# Fitting a minibinder to a VRR-NUC domain

A tryptophan on one helix of the target, a VRR-NUC domain-containing protein from Eubacteriales, marks the site for this 66-residue minibinder. Side chains from both binder helices gather around its broad ring.

Target sequence: MYGNLKRGEDTEQMGVIDWANWNAGRFPELKLLFHIPNGGKRDIKEAARFKAMGVKPGVPDLCLPVPMNGFAGLYIEMKYDKNKPTEKQKEWIRALKEQGYKVIICYSSIDATQELEKYLQGKRTILYDPDFDPAIRQQKDRAKERQEDR

Starting binder: SKEERLEELGKRLRAAAIRFFRQLVALYEEGERTGDDEKFMAKIKRLKASYRAEMDELHAEYKAAQ

This is the structural model for those sequences.
């Protein structure tokens, strides 16, 4: 809602999203960064509907579902000023870490985008699906090229 | 060297991002102070277009240096 012009978690998060959209030339994986609906102020009927659709309070704000550095992906909880994670947020952070995800808490667009760059400058975790394994895909592509040349 | 070129371009990309974030914060604070949402959104649109143009140019240089 453009009537809310105050700096806060939302404005810092919007900066991260703008940055990601415009930096995909260097890091194509940023096209997969997305916001997880995780709450917000709603009337009782709307909140019940969103809960029924699977919206869960405490889920981190952003997800980059790109396996890197031995992690299954990255979640980012955006915070502003001196705000600390809620108990529900702490529970989600622990559970996601137990599943092999990297989870970080960032207090600004500057911090979050630095962590995203650091994460993506690491080493890609190998996917198990043969159809999407780059080494196997490249082998299939080279074999197809030789077949077509004959 | 190619590595030195890519590092320099990476620093320029980072500096541009920080400048954008700071300018965005300043516009939000101005919008809060004045309450003119239409003018604020117009300024945001222009800022994003300027940043996008700078990022497109820097990314082209980065790709050419790889």
């Amino acid at each position: 809602m453009y009537g809310n012009l105050k700096r806060g978690e939302d404005t810092e998060q919007m900066g991260v999203i703008d940055w990601a959209n415009w930096n995909a030339g260097r890091f194509p994986e940023l096209k997969l960064l997305f916001h997880i609906p995780n709450g917000g102020k709603r009337d009782i009927k709307e909140a019940a509907r969103f809960k029924a659709m699977g919206v869960k309070p405490g889920v981190p704000d952003l997800c980059l579902p790109v396996p890197m550095n031995g992690f299954a992906g990255l979640y980012i909880e955006m915070k502003y000023d001196k705000n600390k994670p809620t108990e529900k947020q702490k529970e989600w952070i622990r559970a996601l870490k137990e599943q092999g995800y990297k989870v970080i808490i960032c207090y600004s667009s500057i911090d979050a985008t630095q962590e995203l760059e650091k994460y993506l400058q690491g080493k890609r975790t190998i996917l198990y699906d043969p159809d999407f394994d780059p080494a196997i895909r490249q082998q299939k592509d080279r074999a197809k090229e030789r077949q077509e040349d004959r | 060297s190619k590595e030195e070129r890519l590092e320099e371009l990476g620093k320029r990309l980072r500096a541009a991002a920080i400048r954008f974030f700071r300018q965005l914060v300043a516009l939000y604070e101005e919008g809060e102070r004045t309450g003119d949402d239409e003018k604020f959104m117009a300024k945001i649109k222009r800022l994003k277009a300027s940043y996008r143009a700078e990022m497109d140019e820097l990314h082209a240089e980065y790709k050419a240096a790889q």

All structures and binding effects here are computed predictions, not measurements. Substitutions are always in the binder, and each mutant is built on and compared with the running best, initially the starting design.

## Lys48Tyr/Arg52Ile

Both original residues rest on target Trp22, and Lys48 forms a salt bridge with target Asp18. What happens when both lose their charge?

Predicted affinity is about the same, so the starting design stays. The binder docks differently, with Tyr48 against target Tyr128 and hydrogen-bonded to the Ile126 backbone, while Ile52 has no lasting partner. The tie therefore says little about the original site.

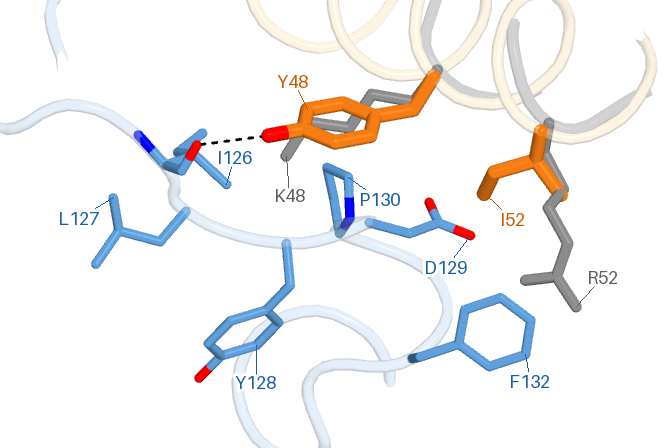
Lys48Tyr/Arg52Ile near target Ile126 and Tyr128, with the old binder laid onto the new pose, old side chains gray, new ones orange and target residues blue. These views use one predicted model apiece and draw its polar contacts as dashes; the text goes by what most predictions agree on, which may be fewer bonds.

## Lys48Trp/Tyr62Asp

Lys48 pairs with target Asp18, while Tyr62 grazes target Arg26. How do tryptophan and aspartate compare?

The mutant is predicted to bind more weakly. No reliable docking emerges, so the lost salt bridge is only a possible cause.

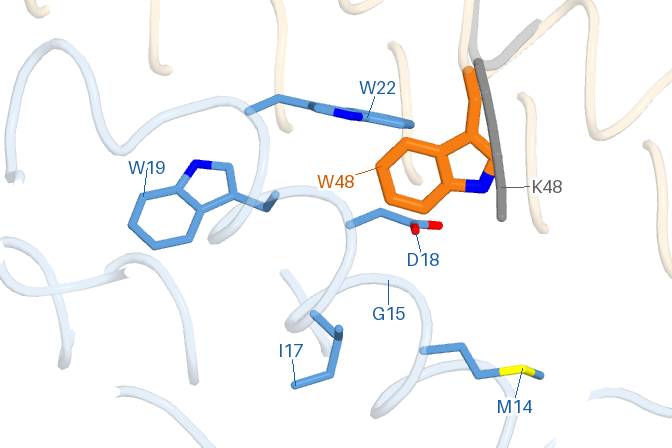
Lys48Trp laid onto the earlier pose, near target Asp18 and Trp22.

## Tyr28Arg/Lys48His

Tyr28 lies against target Leu5, Thr11 and Met14. What if it becomes arginine while histidine replaces the lysine beside target Asp18?

Predicted affinity falls. The binder's placement is uncertain, but arginine may cover that largely nonpolar patch poorly, and mostly neutral histidine offers aspartate little attraction.

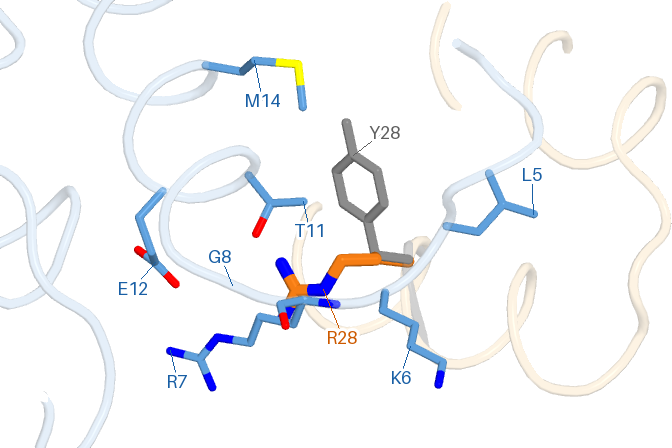
Tyr28Arg laid onto the earlier pose, near target Leu5, Thr11 and Met14.

## Asp37Glu/Lys48Leu

Asp37 touches target Leu5, and Lys48 spans target Asp18 and Trp22. What do a longer acid and a leucine do?

The predicted effect is negative, with no dependable model of the complex. Every Lys48 replacement so far accompanies a changed or uncertain pose, suggesting that lysine helps position the binder, though none is tested alone.

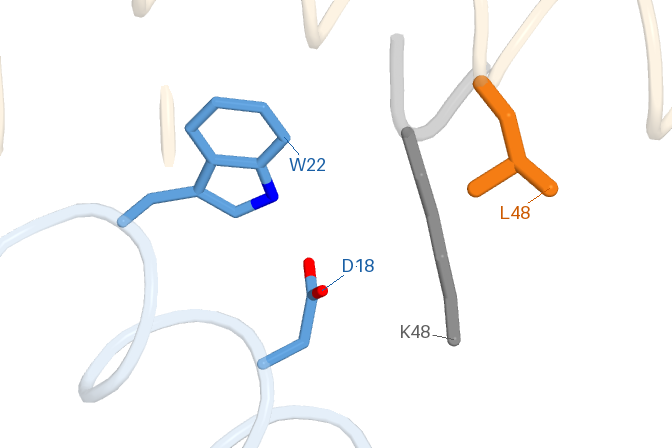
Lys48Leu beside target Asp18 and Trp22.

## Leu13Ser/Glu29Asp

Leu13 only brushes target Arg26, and Glu29 has no consistent contact. What comes of shortening both?

Predicted affinity rises, and this mutant becomes the running best. Ser13 hydrogen-bonds to target Asn23, and Asp29 forms a salt bridge with target Arg7, which binder Tyr28 now also touches. Either new polar pairing could contribute.

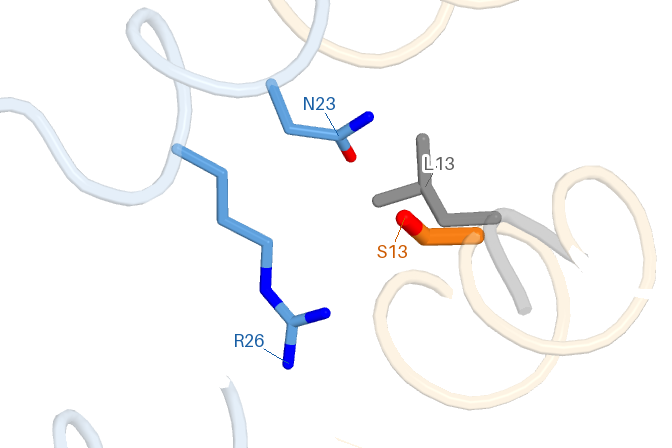
Leu13Ser beside target Asn23 and Arg26.

## Arg14Lys/Ala17Asn

Arg14 hydrogen-bonds to target Thr113, touches Gln114 and pairs with Glu117; Ala17 skims target Trp19. How do lysine and asparagine fare?

Predicted binding is far weaker, and the pose is unresolved. Lysine keeps the charge, so side-chain shape or crowding by asparagine may be responsible.

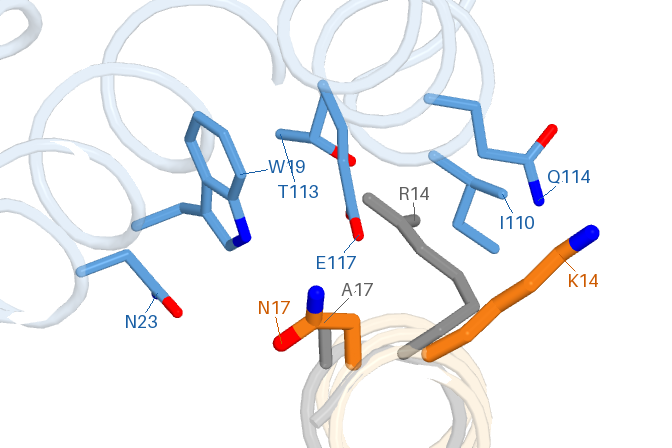
Arg14Lys/Ala17Asn near target Trp19, Thr113 and Glu117.

## Asp29Tyr/His59Leu

Asp29 pairs with target Arg7, and His59 hydrogen-bonds to the backbone of target Gly25. What follows from tyrosine and leucine here?

Predicted affinity falls sharply. No trustworthy structure shows why, although neither replacement can reproduce its predecessor's polar interaction.

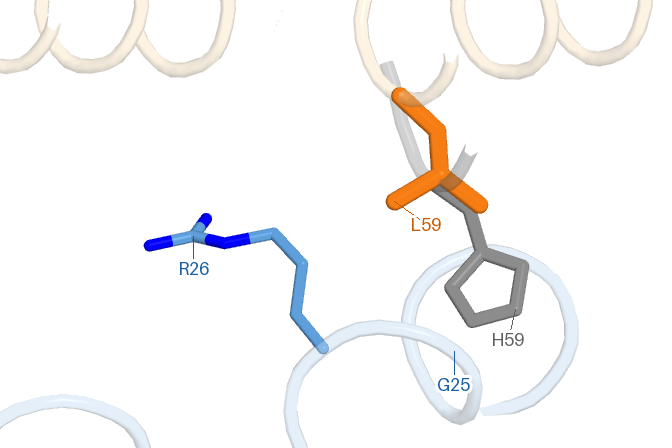
His59Leu beside target Gly25 and Arg26.

## Val25Glu

Val25 leans on target Arg7. What does an acid do in its place?

The mutant is predicted to bind more tightly and is carried forward. Glu25 keeps that contact and adds a salt bridge to Arg7, despite the like charge of target Glu12 nearby. A polar side chain probably suits this charged patch better than valine does.

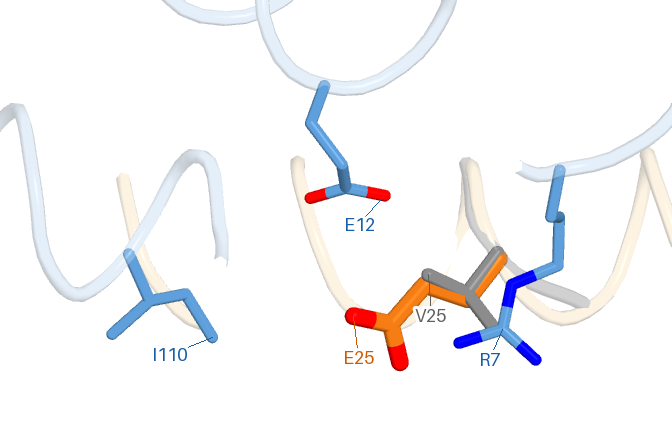
Val25Glu near target Arg7, Glu12 and Ile110.

## Ser13Tyr/His59Asn

Ser13 now scarcely reaches target Asn23 and Arg26, while His59 bonds to the target's Gly25 backbone. What if the first grows and the second shrinks?

The predicted effect is positive, and both substitutions are kept. Tyr13 lies against target Arg26, while Asn59 hydrogen-bonds to the target's Trp22 backbone and still touches Gly25. Together these seem to outweigh a lost hydrogen bond between binder Tyr62 and target Arg26.

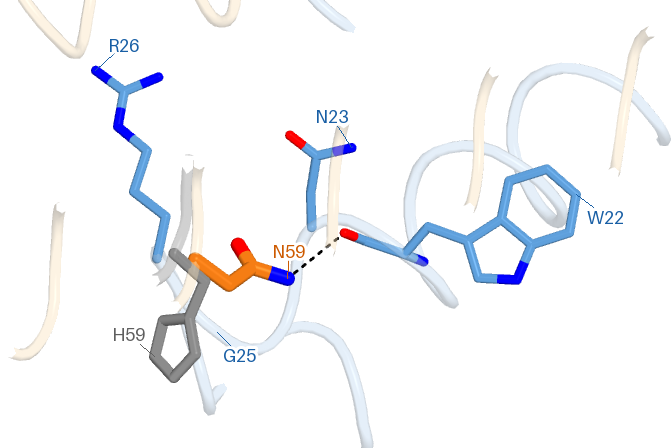
His59Asn near target Trp22 and Gly25.

## Tyr51Trp/Asn59Leu

Tyr51 contacts target Trp19 and Trp22 and hydrogen-bonds to Asn23; Asn59 bonds to the target's Trp22 backbone. How do more hydrophobic residues compare?

Binding is predicted to weaken. Trp51 finds no stable contact, and Leu59 touches target Gly25 but cannot make the backbone bond. Either loss could account for the decline.

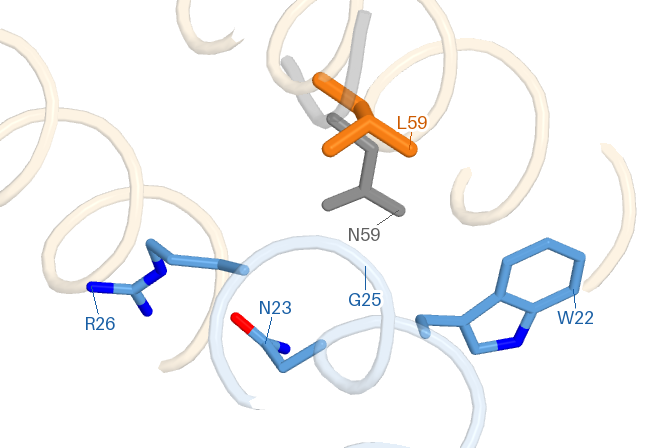
Asn59Leu near target Trp22 and Gly25.

## Phe21Ala/Asp29Gln

Phe21 sits among target Gly15, Trp19, Ser109, Ile110 and Thr113, and Asp29 pairs with target Arg7. What happens without the ring and the charge?

The predicted effect is strongly negative, with no convincing pose. Alanine probably leaves a gap where the ring joined two target helices, though glutamine may share the blame.

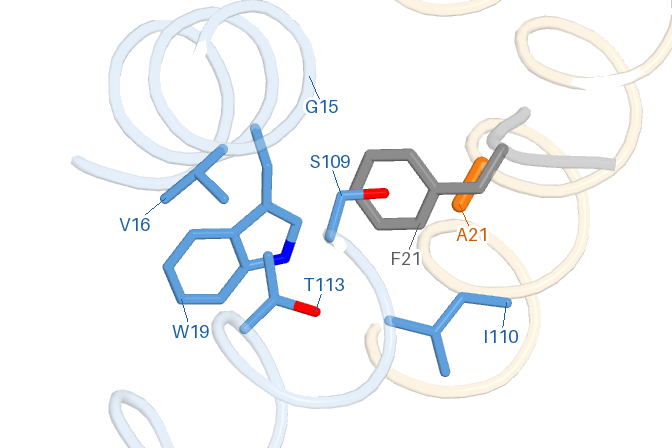
Phe21Ala among target Gly15, Trp19, Ile110 and Thr113.

## Arg52His/Met55Glu

Arg52 and Met55 both press on target Trp22. How do histidine and glutamate serve there?

The mutant is predicted to bind far more weakly. His52 gains hydrogen bonds to target Asp18 and Trp22, and Glu55 to target Asn23, but binder Tyr51 leaves the tryptophan and binder Asn59 leaves target Gly25. The new bonds may not repay the lost packing and the cost of shielding an acid from water.

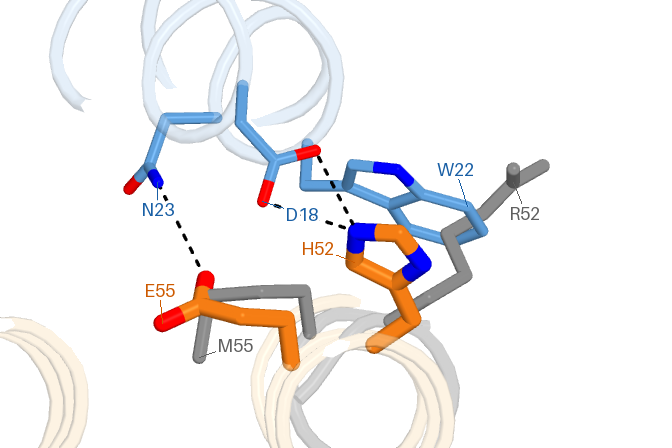
Arg52His/Met55Glu near target Asp18, Trp22 and Asn23.

## Arg14Met/Phe40Ile

Arg14 engages target Thr113, Gln114 and Glu117, while Phe40 now just grazes target Gly3. What do methionine and isoleucine change?

Predicted affinity hardly moves, and neither is adopted. Met14 covers the same target residues without the polar bonds, while Ile40 and binder Met41 reach target Leu5. The salt bridge may be dispensable, or the added packing may offset its loss.

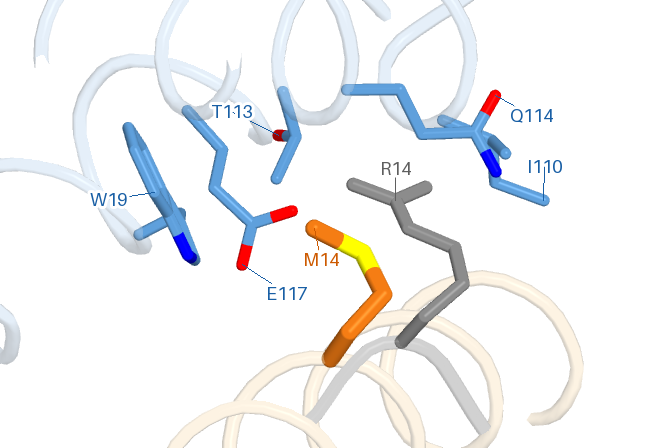
Arg14Met near target Thr113, Gln114 and Glu117.

## Met41Ile

Met41 rests on target Met1 and Tyr2. Does a shorter, branched side chain matter?

The predicted effect is neutral, so methionine stays. Ile41 hardly reaches either residue, suggesting that contact with the target's tip contributes little.

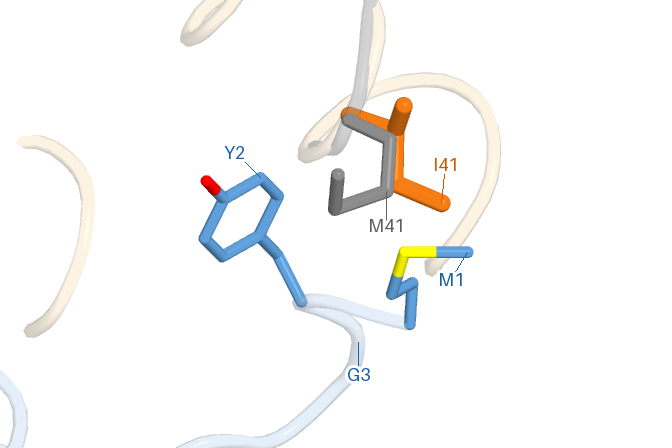
Met41Ile beside target Met1, Tyr2 and Gly3.

## Tyr13Thr/Glu25Arg

Tyr13 lies on target Arg26, and Glu25 pairs with target Arg7 near Glu12. What follows from removing the ring and reversing the charge?

Predicted affinity drops steeply. Thr13 hydrogen-bonds to target Arg26 and Arg25 pairs with target Glu12, but binder Tyr28 and Glu32 lose target Arg7 and Lys6, respectively. Arginine may repel that basic loop, though its effect is not isolated.

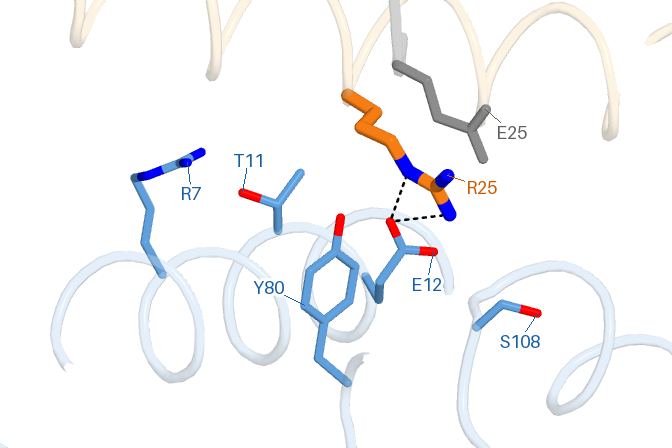
Glu25Arg near target Arg7 and Glu12.

## Arg52Lys/Met55Val

Arg52 and Met55 still flank target Trp22. How do lysine and valine fare?

Tighter binding is predicted, and this becomes the running best. Both keep touching the tryptophan, and Val55 also meets target Asn23, while binder Phe20 and Lys48 lose their packing against target Asp18. Compared with histidine and glutamate, this pair keeps the original basic and nonpolar character, perhaps in a snugger form.

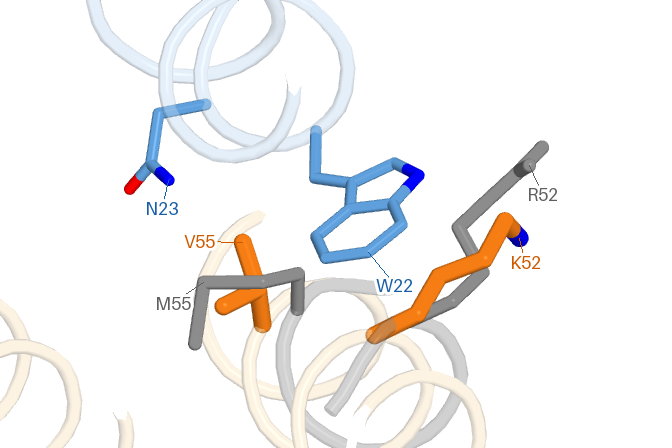
Arg52Lys/Met55Val beside target Trp22 and Asn23.

## Tyr51Trp

Tyr51 touches target Trp22 and hydrogen-bonds to target Asn23. What does tryptophan do on its own?

Predicted binding becomes much weaker. Trp51 spreads across target Asp18, Trp19 and Trp22 but lacks the bond to Asn23. Tyrosine's hydroxyl and size apparently matter more than wider contact.

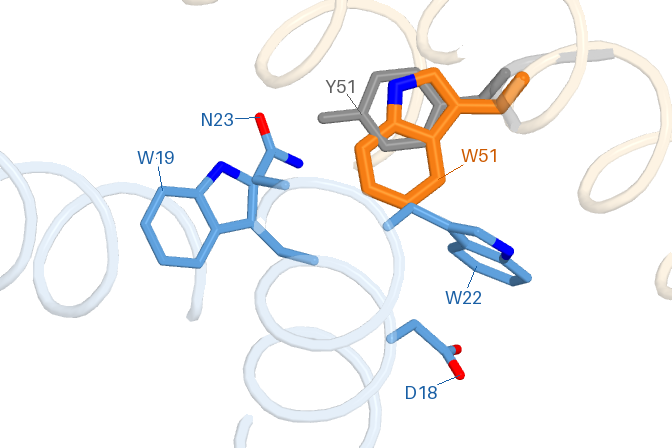
Tyr51Trp near target Asp18, Trp19, Trp22 and Asn23.

## Glu25Tyr/Phe40Val

In the running best, Glu25 touches target Arg7 without a salt bridge, and Phe40 meets target Leu5. What if one position gains a ring and the other loses one?

Predicted affinity holds level, and the running best stands. Tyr25 contacts target Arg7 and Ile110 and hydrogen-bonds to Glu12, while Val40 still reaches target Leu5. Binder Asp29 loses its salt bridge, so gains and losses may cancel.

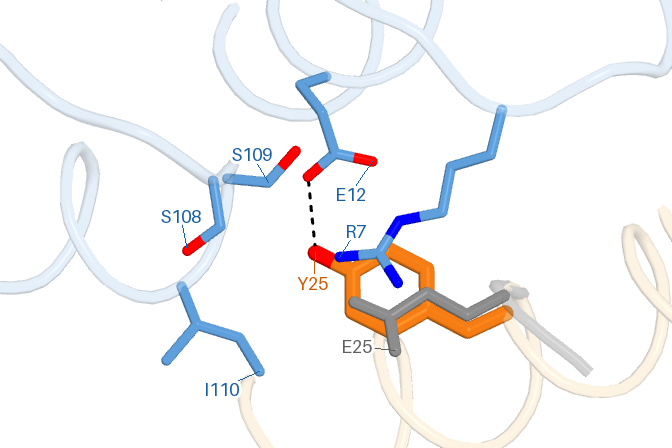
Glu25Tyr near target Arg7, Glu12 and Ile110.

## Glu25Ser

Glu25 lies against target Arg7, close to target Glu12. How does a small, neutral serine compare?

Predicted binding is essentially unchanged, and glutamate is retained. Ser25 touches and hydrogen-bonds to target Arg7, suggesting that a polar group suffices here without a negative charge.

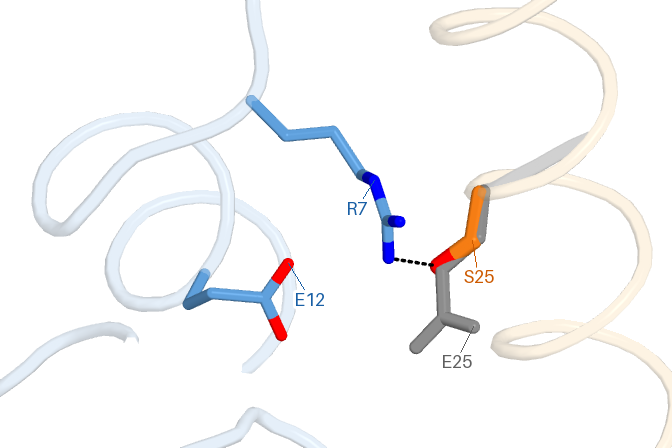
Glu25Ser beside target Arg7 and Glu12.

## The resulting design

The best design overall carries Leu13Tyr/Val25Glu/Glu29Asp/Arg52Lys/Met55Val/His59Asn. It is predicted to bind far more tightly than the start, through a confidently modelled interface.

Final binder: SKEERLEELGKRYRAAAIRFFRQLEALYDEGERTGDDEKFMAKIKRLKASYKAEVDELNAEYKAAQ

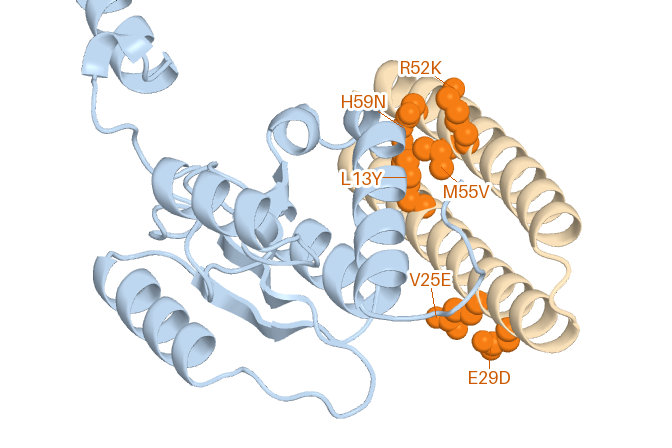
The final complex, with the target pale blue, the binder pale orange and side chains that differ from the start as orange spheres.

## What this target wants

Around target Trp22, the predictions favor a cradle of binder Phe20, Lys48, Tyr51, Lys52 and Val55. Polar links complete it: Lys48 to target Asp18, Tyr51 to target Asn23, and Asn59 to the target backbone. On the binder's first helix, they favor aromatic Phe21 between two target helices, Tyr13 against target Arg26 and Tyr28 over target Leu5. Near target Arg7, they favor Asp29 and an acidic or neutral polar residue at binder position 25. Binder positions 40 and 41 tolerate other nonpolar side chains.

The clearest thing to avoid is tryptophan at binder position 51. Paired substitutions also argue, less directly, against removing Lys48 or Phe21, and against arginine at 25, an acid at 55 or leucine at 59. New hydrogen bonds and salt bridges do not ensure higher predicted affinity when the surrounding packing suffers.